A nanobody against a YolD-like protein from Streptobacillus

The starting design is a nanobody that sits on its target, a YolD-like protein from Streptobacillus, mainly through its CDR2 loop, with help from CDR1, CDR3 and the framework. The structures are computed rather than measured, and so is every judgment of whether an edit strengthens, weakens or preserves binding.

Target sequence: MDRAKQFMPYSPLKGFYELIHEKEIIPQERMELSEEKYDELNCKINNIKKGDVLKIKWYKEKGYIETLGKVSNIDLETGFIVIIKEKINIEDIVEIEV

Starting design: QVQLVETGGGLVQPGGSLKLSCAASGSFSDIYSIGWYRQAPGKQRELVATMYGGYALISEDSVKGRFTISRDNAKNTVYLQMNSLKPEDTAVYYCNAKLKSNPGVNYWGQGTQVTVSS

Numbering runs sequentially along each chain, without an antibody scheme. On one side, the binder's Tyr55 and Leu57 lie against a largely hydrophobic patch that includes the target's Tyr38, Leu41, Ile45 and Ile90. The backbone of binder residues Gly54, Ala56 and Ile58 hydrogen bonds to the target's helical Asn42 and Asn46, and the binder's Lys64 reaches the backbone of Asn46. On the other side, the binder's Tyr52, Tyr32 and Lys98 hydrogen bond to the target's backbone along Leu76, Glu77, Thr78 and Gly79, while the framework's Leu47 rests against the same loop.

With isoleucine 58 changed to leucine in CDR2, the binder is expected to bind more tightly. The backbone hydrogen bond to the target's Asn46 is unchanged, and the differences appear elsewhere: the binder's Tyr37 now touches Glu77 and Tyr52 leans on Leu76, while Leu57 leaves Ile90. Moving the side chain's branch away from the backbone may let CDR2 settle differently. Leu58 is carried forward.

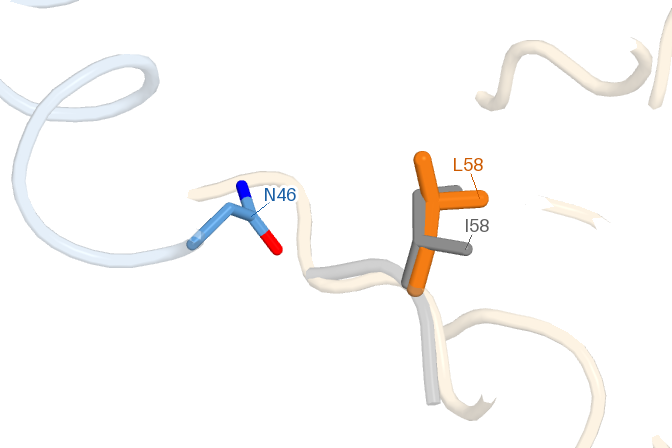
Isoleucine 58 to leucine beside Asn46, with the old side chain in gray, the new one in orange and the target in blue. Here and below, any dashes link polar atoms that lie close in one sampled model; the discussion ignores those that don't recur across predictions.

The tyrosine 55 to leucine variant is thought to be about as able to bind as the best design so far. Leucine keeps the contacts with the target's Tyr38, Leu41 and Ile90, but gives up Ile45, Glu91 and Ile93, including a hydrogen bond to the Ile93 backbone. Perhaps in compensation, the binder's Tyr52 trades Leu76 for Ile90 and Glu91, and Leu57 regains Ile90. The ring seems dispensable, but the edit is not kept.

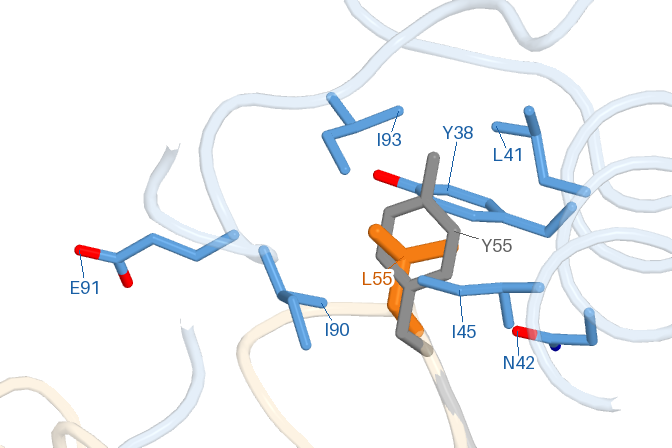
Tyrosine 55 to leucine among the target's Tyr38, Leu41, Ile45 and Ile90.

With leucine 58 changed to glycine, the target is predicted to be engaged far worse than by the best design so far. The backbone bond from position 58 to the target's Asn46 goes, as do those from the binder's Gly54 to Asn42 and Lys64 to Asn46. A little new packing by Tyr55 and Leu57 appears not to make up for this. Glycine probably leaves this stretch too flexible to stay aligned with the helix.

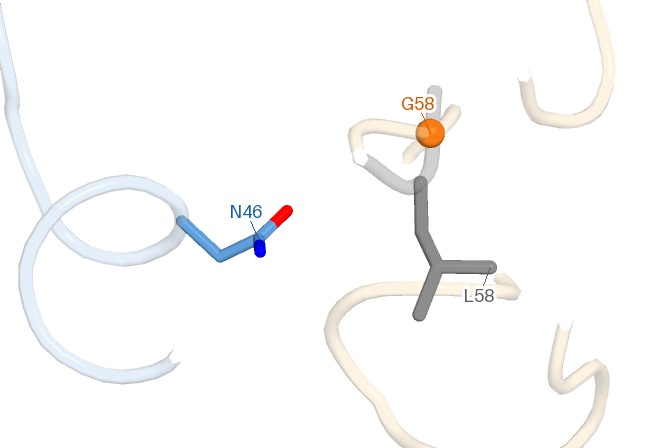
Leucine 58 to glycine beside the target's Asn46.

Against the best design so far, tyrosine 55 to arginine likely loses on binding. Arginine still lies along the target's Tyr38, Ile45, Ile90 and Glu91, and hydrogen bonds to Tyr38 and the backbone of Glu91 and Ile93, though contact with Leu41 is lost. The new bonds may not repay the cost of putting a flexible, charged side chain on a greasy surface.

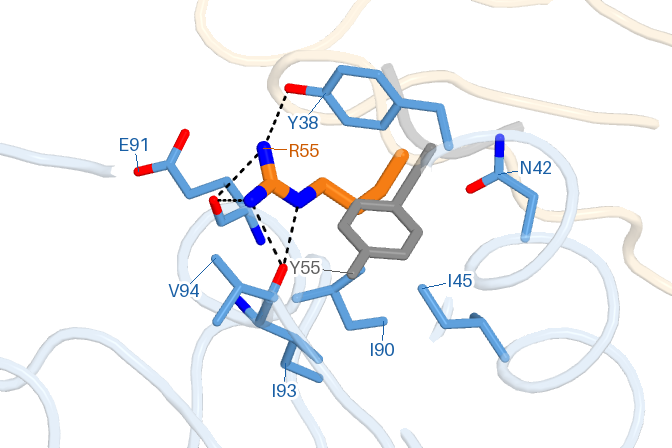
Tyrosine 55 to arginine near the target's Tyr38, Ile45, Ile90, Glu91 and Ile93.

Once leucine 57 becomes phenylalanine, predicted binding falls sharply. Leucine sits between the target's Ile45 and Leu76, bridging the helix and the loop. The variant cannot be placed on the target with confidence, so there are no new contacts to read, but a rigid ring is plausibly too large for that space.

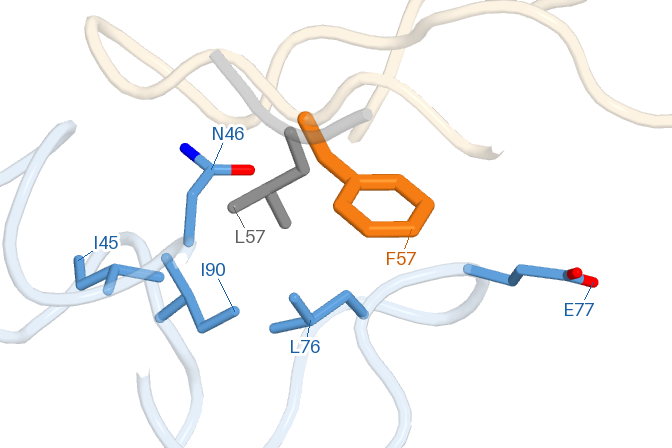
Leucine 57 to phenylalanine near the target's Ile45, Leu76 and Ile90.

With tyrosine 52 changed to proline, the binder is expected to bind far less tightly. Tyrosine hydrogen bonds to the backbone of the target's Leu76, Glu77 and Gly79 and lies against Leu76, Thr78 and Gly79. No reliable binding arrangement emerges for proline, which has neither the reach nor the hydroxyl and may also distort CDR2.

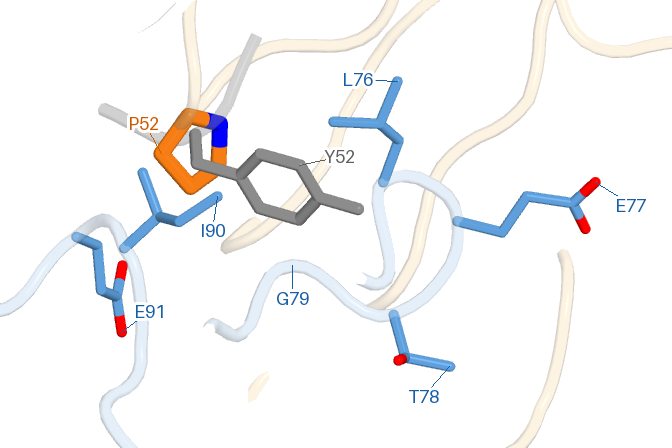
Tyrosine 52 to proline, laid onto the earlier design's pose, facing the target's Leu76 to Gly79.

The tyrosine 52 to glutamine variant is thought to leave the binder much less able to bind, and its position on the target is uncertain. Glutamine can form hydrogen bonds, so polarity alone seems insufficient here. The target's loop probably needs a polar group held at the right distance by a rigid ring.

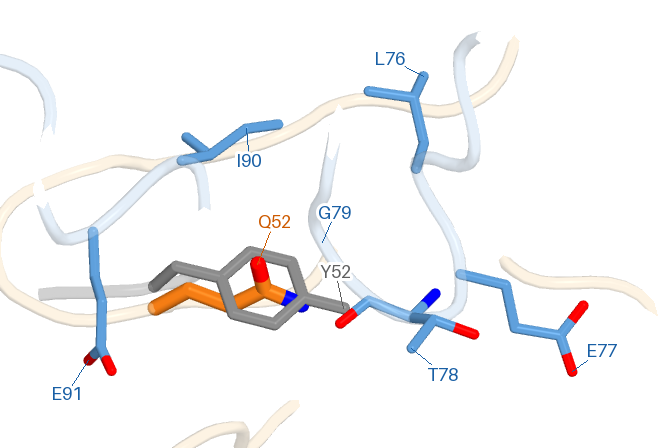
Tyrosine 52 to glutamine facing the target's Leu76, Glu77, Thr78 and Gly79.

With tyrosine 55 changed to isoleucine, the target is predicted to be engaged better than by the best design so far. Isoleucine gives up the target's Glu91 and Ile93 but covers Tyr38, Leu41, Ile45 and Ile90, and the binder's Tyr52 picks up Ile90 and Glu91. Leucine allowed the same gain by Tyr52 but missed Ile45, which may be why it only tied. A compact hydrophobic side chain that spans the patch seems to suit it. Ile55 joins Leu58 in the design.

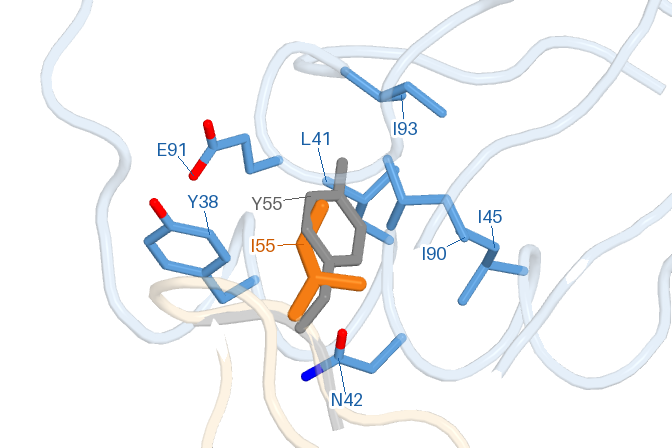
Tyrosine 55 to isoleucine among the target's Tyr38, Leu41, Ile45 and Ile90.

Against this new best design, tyrosine 52 to histidine likely loses heavily on binding. Histidine keeps the bond to the target's Leu76 backbone and touches Gly79 and Ile90, but no longer bonds to Glu77 or Gly79. The binder's Tyr32 also lets go of Thr78 and Glu91. The shorter ring apparently cannot span the loop, and the loss spreads to CDR1.

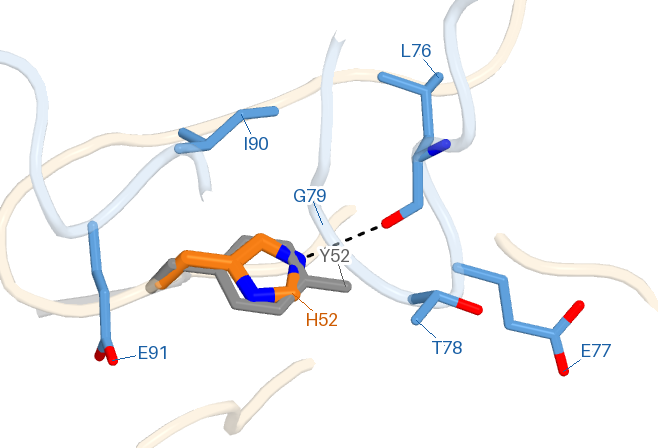
Tyrosine 52 to histidine near the target's Leu76 to Gly79, Ile90 and Glu91.

When threonine 50 in CDR2 becomes phenylalanine, predicted binding falls. Threonine only grazes the target's Leu76, and phenylalanine finds no lasting contact with the target at all. The contacts do not explain the loss, though a large ring could crowd neighboring binder residues.

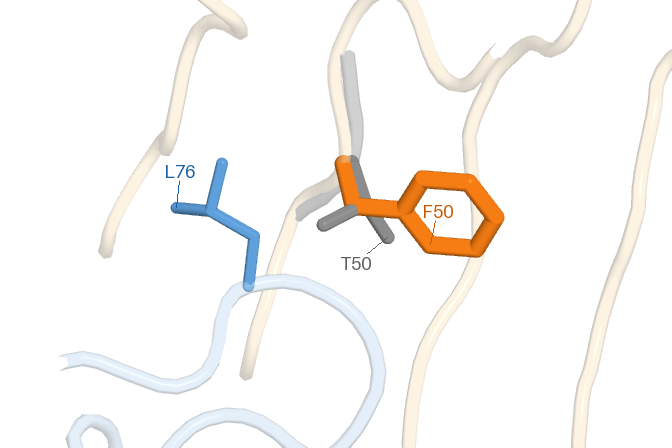
Threonine 50 to phenylalanine near the target's Leu76.

With glycine 54 changed to valine, the binder is expected to bind far less tightly. Glycine offers its backbone to the target's Asn42, whereas the valine variant yields no trustworthy model of the complex. This part of CDR2 may need a backbone conformation that is easy for glycine and strained for a branched residue, or may simply lack room for a side chain.

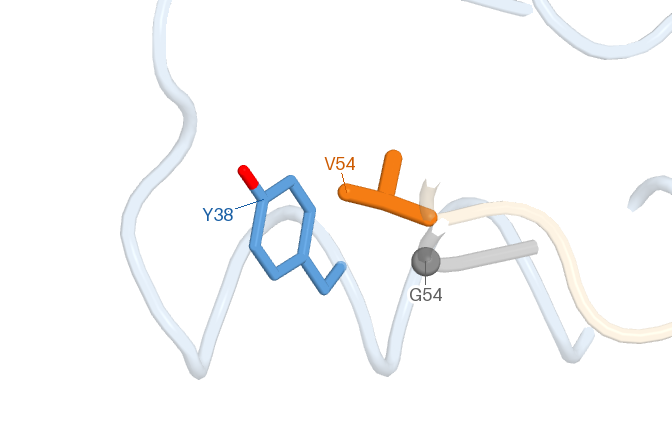
Glycine 54 to valine near the target's Tyr38.

The tyrosine 52 to lysine variant is thought to be far less able to bind, and again the binder finds no dependable placement. Lysine is long and can donate hydrogen bonds, but it is flexible and has no flat face to lay against the target's Thr78 and Gly79. Having the acidic Glu77 and Glu91 nearby does not appear to rescue it.

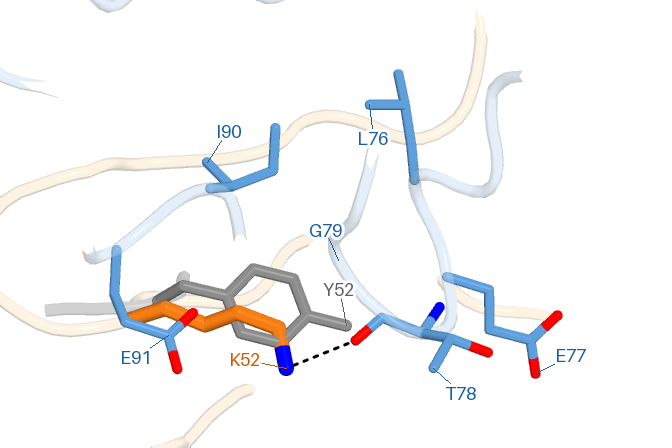
Tyrosine 52 to lysine near the target's Leu76 to Gly79 and Glu91.

With serine 59 changed to isoleucine, the target is predicted to be engaged worse than by the best design so far. Serine only brushes the target's Leu76, and isoleucine makes proper contact with it. However, the binder's Leu47 loses that same leucine, and Lys64 loses its bond to the Asn46 backbone. The added bulk seems to displace existing contacts.

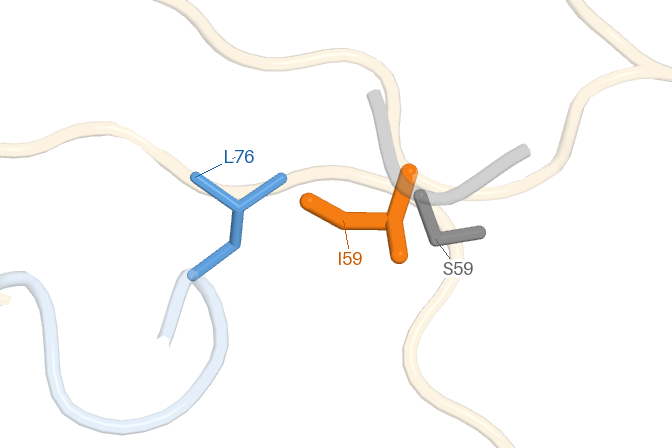
Serine 59 to isoleucine beside the target's Leu76.

Against the best design so far, threonine 50 to isoleucine likely wins on binding. Threonine sits at the very edge of contact with the target's Leu76, and isoleucine is just as marginally in touch with Leu76 and Glu77, so the contacts do not account for the gain. Replacing a hydroxyl with hydrocarbon, while keeping the branched shape, may suit the space near Leu76 without the bulk of phenylalanine. Ile50 is carried forward with Ile55 and Leu58.

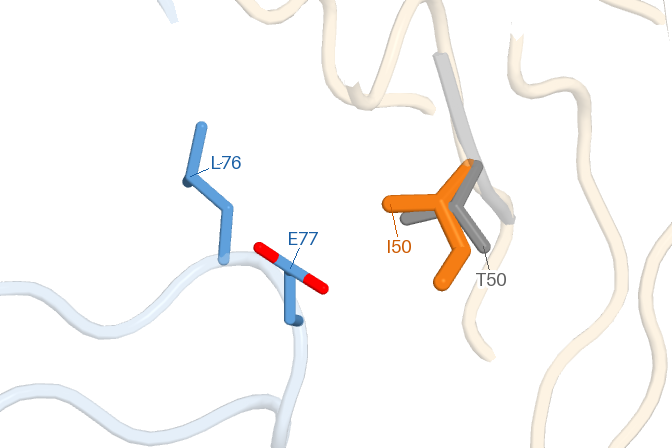
Threonine 50 to isoleucine near the target's Leu76 and Glu77.

With tyrosine 32 changed to histidine in CDR1, predicted binding stays about level. Tyrosine bonds to the target's Thr78 backbone and rests on Glu91, while histidine hydrogen bonds to Glu91 instead. One polar interaction seems to stand in for the other, and the design keeps Tyr32.

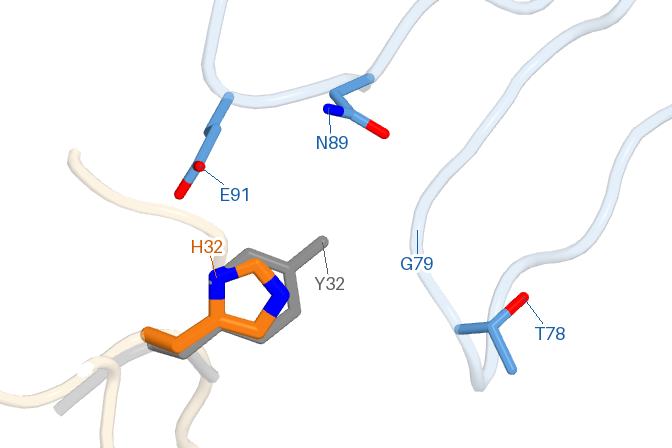
Tyrosine 32 to histidine near the target's Thr78 and Glu91.

With alanine 56 changed to valine, the binder is expected to bind less tightly. The backbone bonds to the target's Asn42 and Asn46 survive, and valine adds contact with Asn42, so no lost interaction explains the result. Pressing a larger nonpolar group against a polar amide may cost more than it returns.

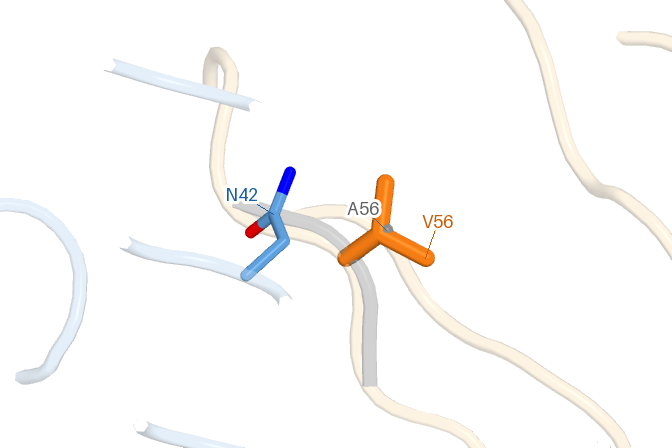
Alanine 56 to valine beside the target's Asn42.

The tyrosine 52 to histidine variant, now made with Ile50 present, is thought to be much less able to bind. Histidine retains only the bond to the target's Leu76 backbone and contact with Gly79. The binder's Tyr32 again leaves Thr78 and Glu91, and this time Gly54 also loses Asn42. Tyr52 appears to help seat the binder on both sides of the site.

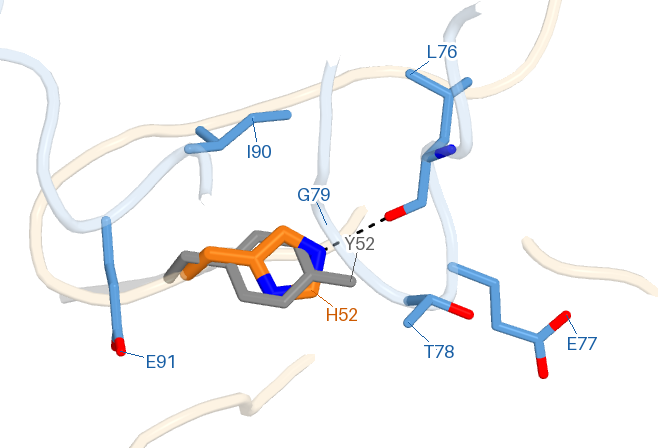
Tyrosine 52 to histidine facing the target's Leu76 to Gly79, Ile90 and Glu91.

With leucine 58 changed to glycine, this time alongside Ile50 and Ile55, the target is predicted to be engaged worse than by the best design so far. The drop is less severe than before, and the backbone bond to the target's Asn46 holds. The binder's Gly54 still loses Asn42, which suggests that a side chain at 58 steadies the loop several residues away.

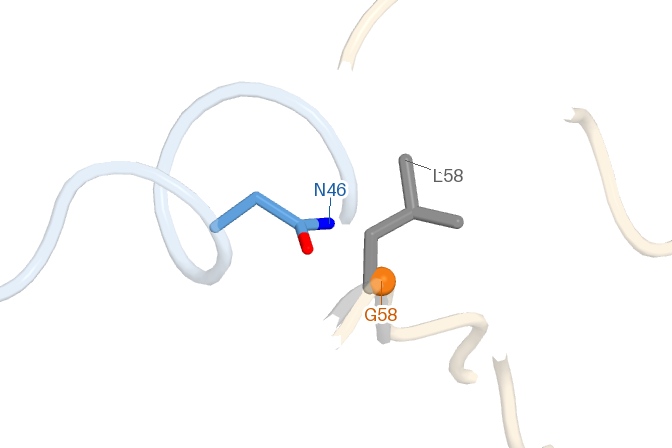
Leucine 58 to glycine near the target's Asn46.

The best design overall carries threonine 50 to isoleucine, tyrosine 55 to isoleucine and isoleucine 58 to leucine. It is predicted to bind far better than the starting design, with a confidently modelled interface in which the framework's Tyr37 also hydrogen bonds to the target's Glu77.

Final design: QVQLVETGGGLVQPGGSLKLSCAASGSFSDIYSIGWYRQAPGKQRELVAIMYGGIALLSEDSVKGRFTISRDNAKNTVYLQMNSLKPEDTAVYYCNAKLKSNPGVNYWGQGTQVTVSS

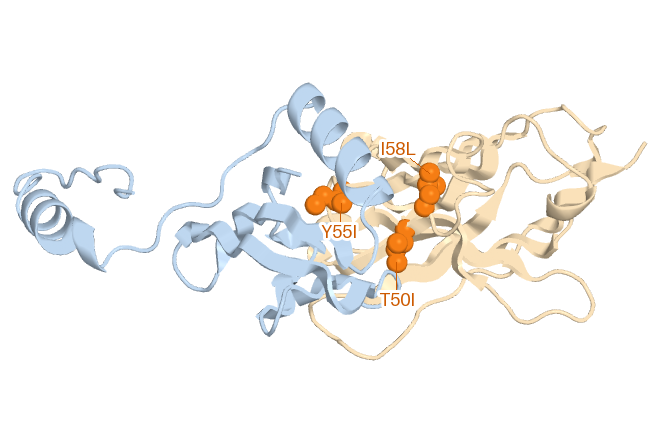
The whole final complex, with the target in pale blue, the binder in pale orange and the side chains that differ from the start as orange spheres.

What the predictions favor against this target is a CDR2 that satisfies the backbone of Leu76 to Gly79 while covering the hydrophobic patch beside it. The first job needs tyrosine at binder position 52, where proline, glutamine, histidine and lysine all fare far worse. The second is best served by aliphatic side chains, with isoleucine at 55 on the target's Tyr38, Leu41, Ile45 and Ile90, and leucine at 57 between Ile45 and Leu76. The target's Asn42 and Asn46 are met by binder backbone, which is favored by glycine at 54, alanine at 56 and leucine at 58. Around this core, the binder does best with isoleucine at 50 and a small residue at 59, and it accepts either tyrosine or histidine at 32.

The predictions argue against phenylalanine at binder positions 50 and 57, branched bulk at 54, 56 and 59, arginine at 55 and glycine at 58. Extra contacts are an unreliable guide here, since several edits add them and still lower predicted binding, while the favored edits are all modest aliphatic side chains that leave the backbone hydrogen bonds of CDR2 in place.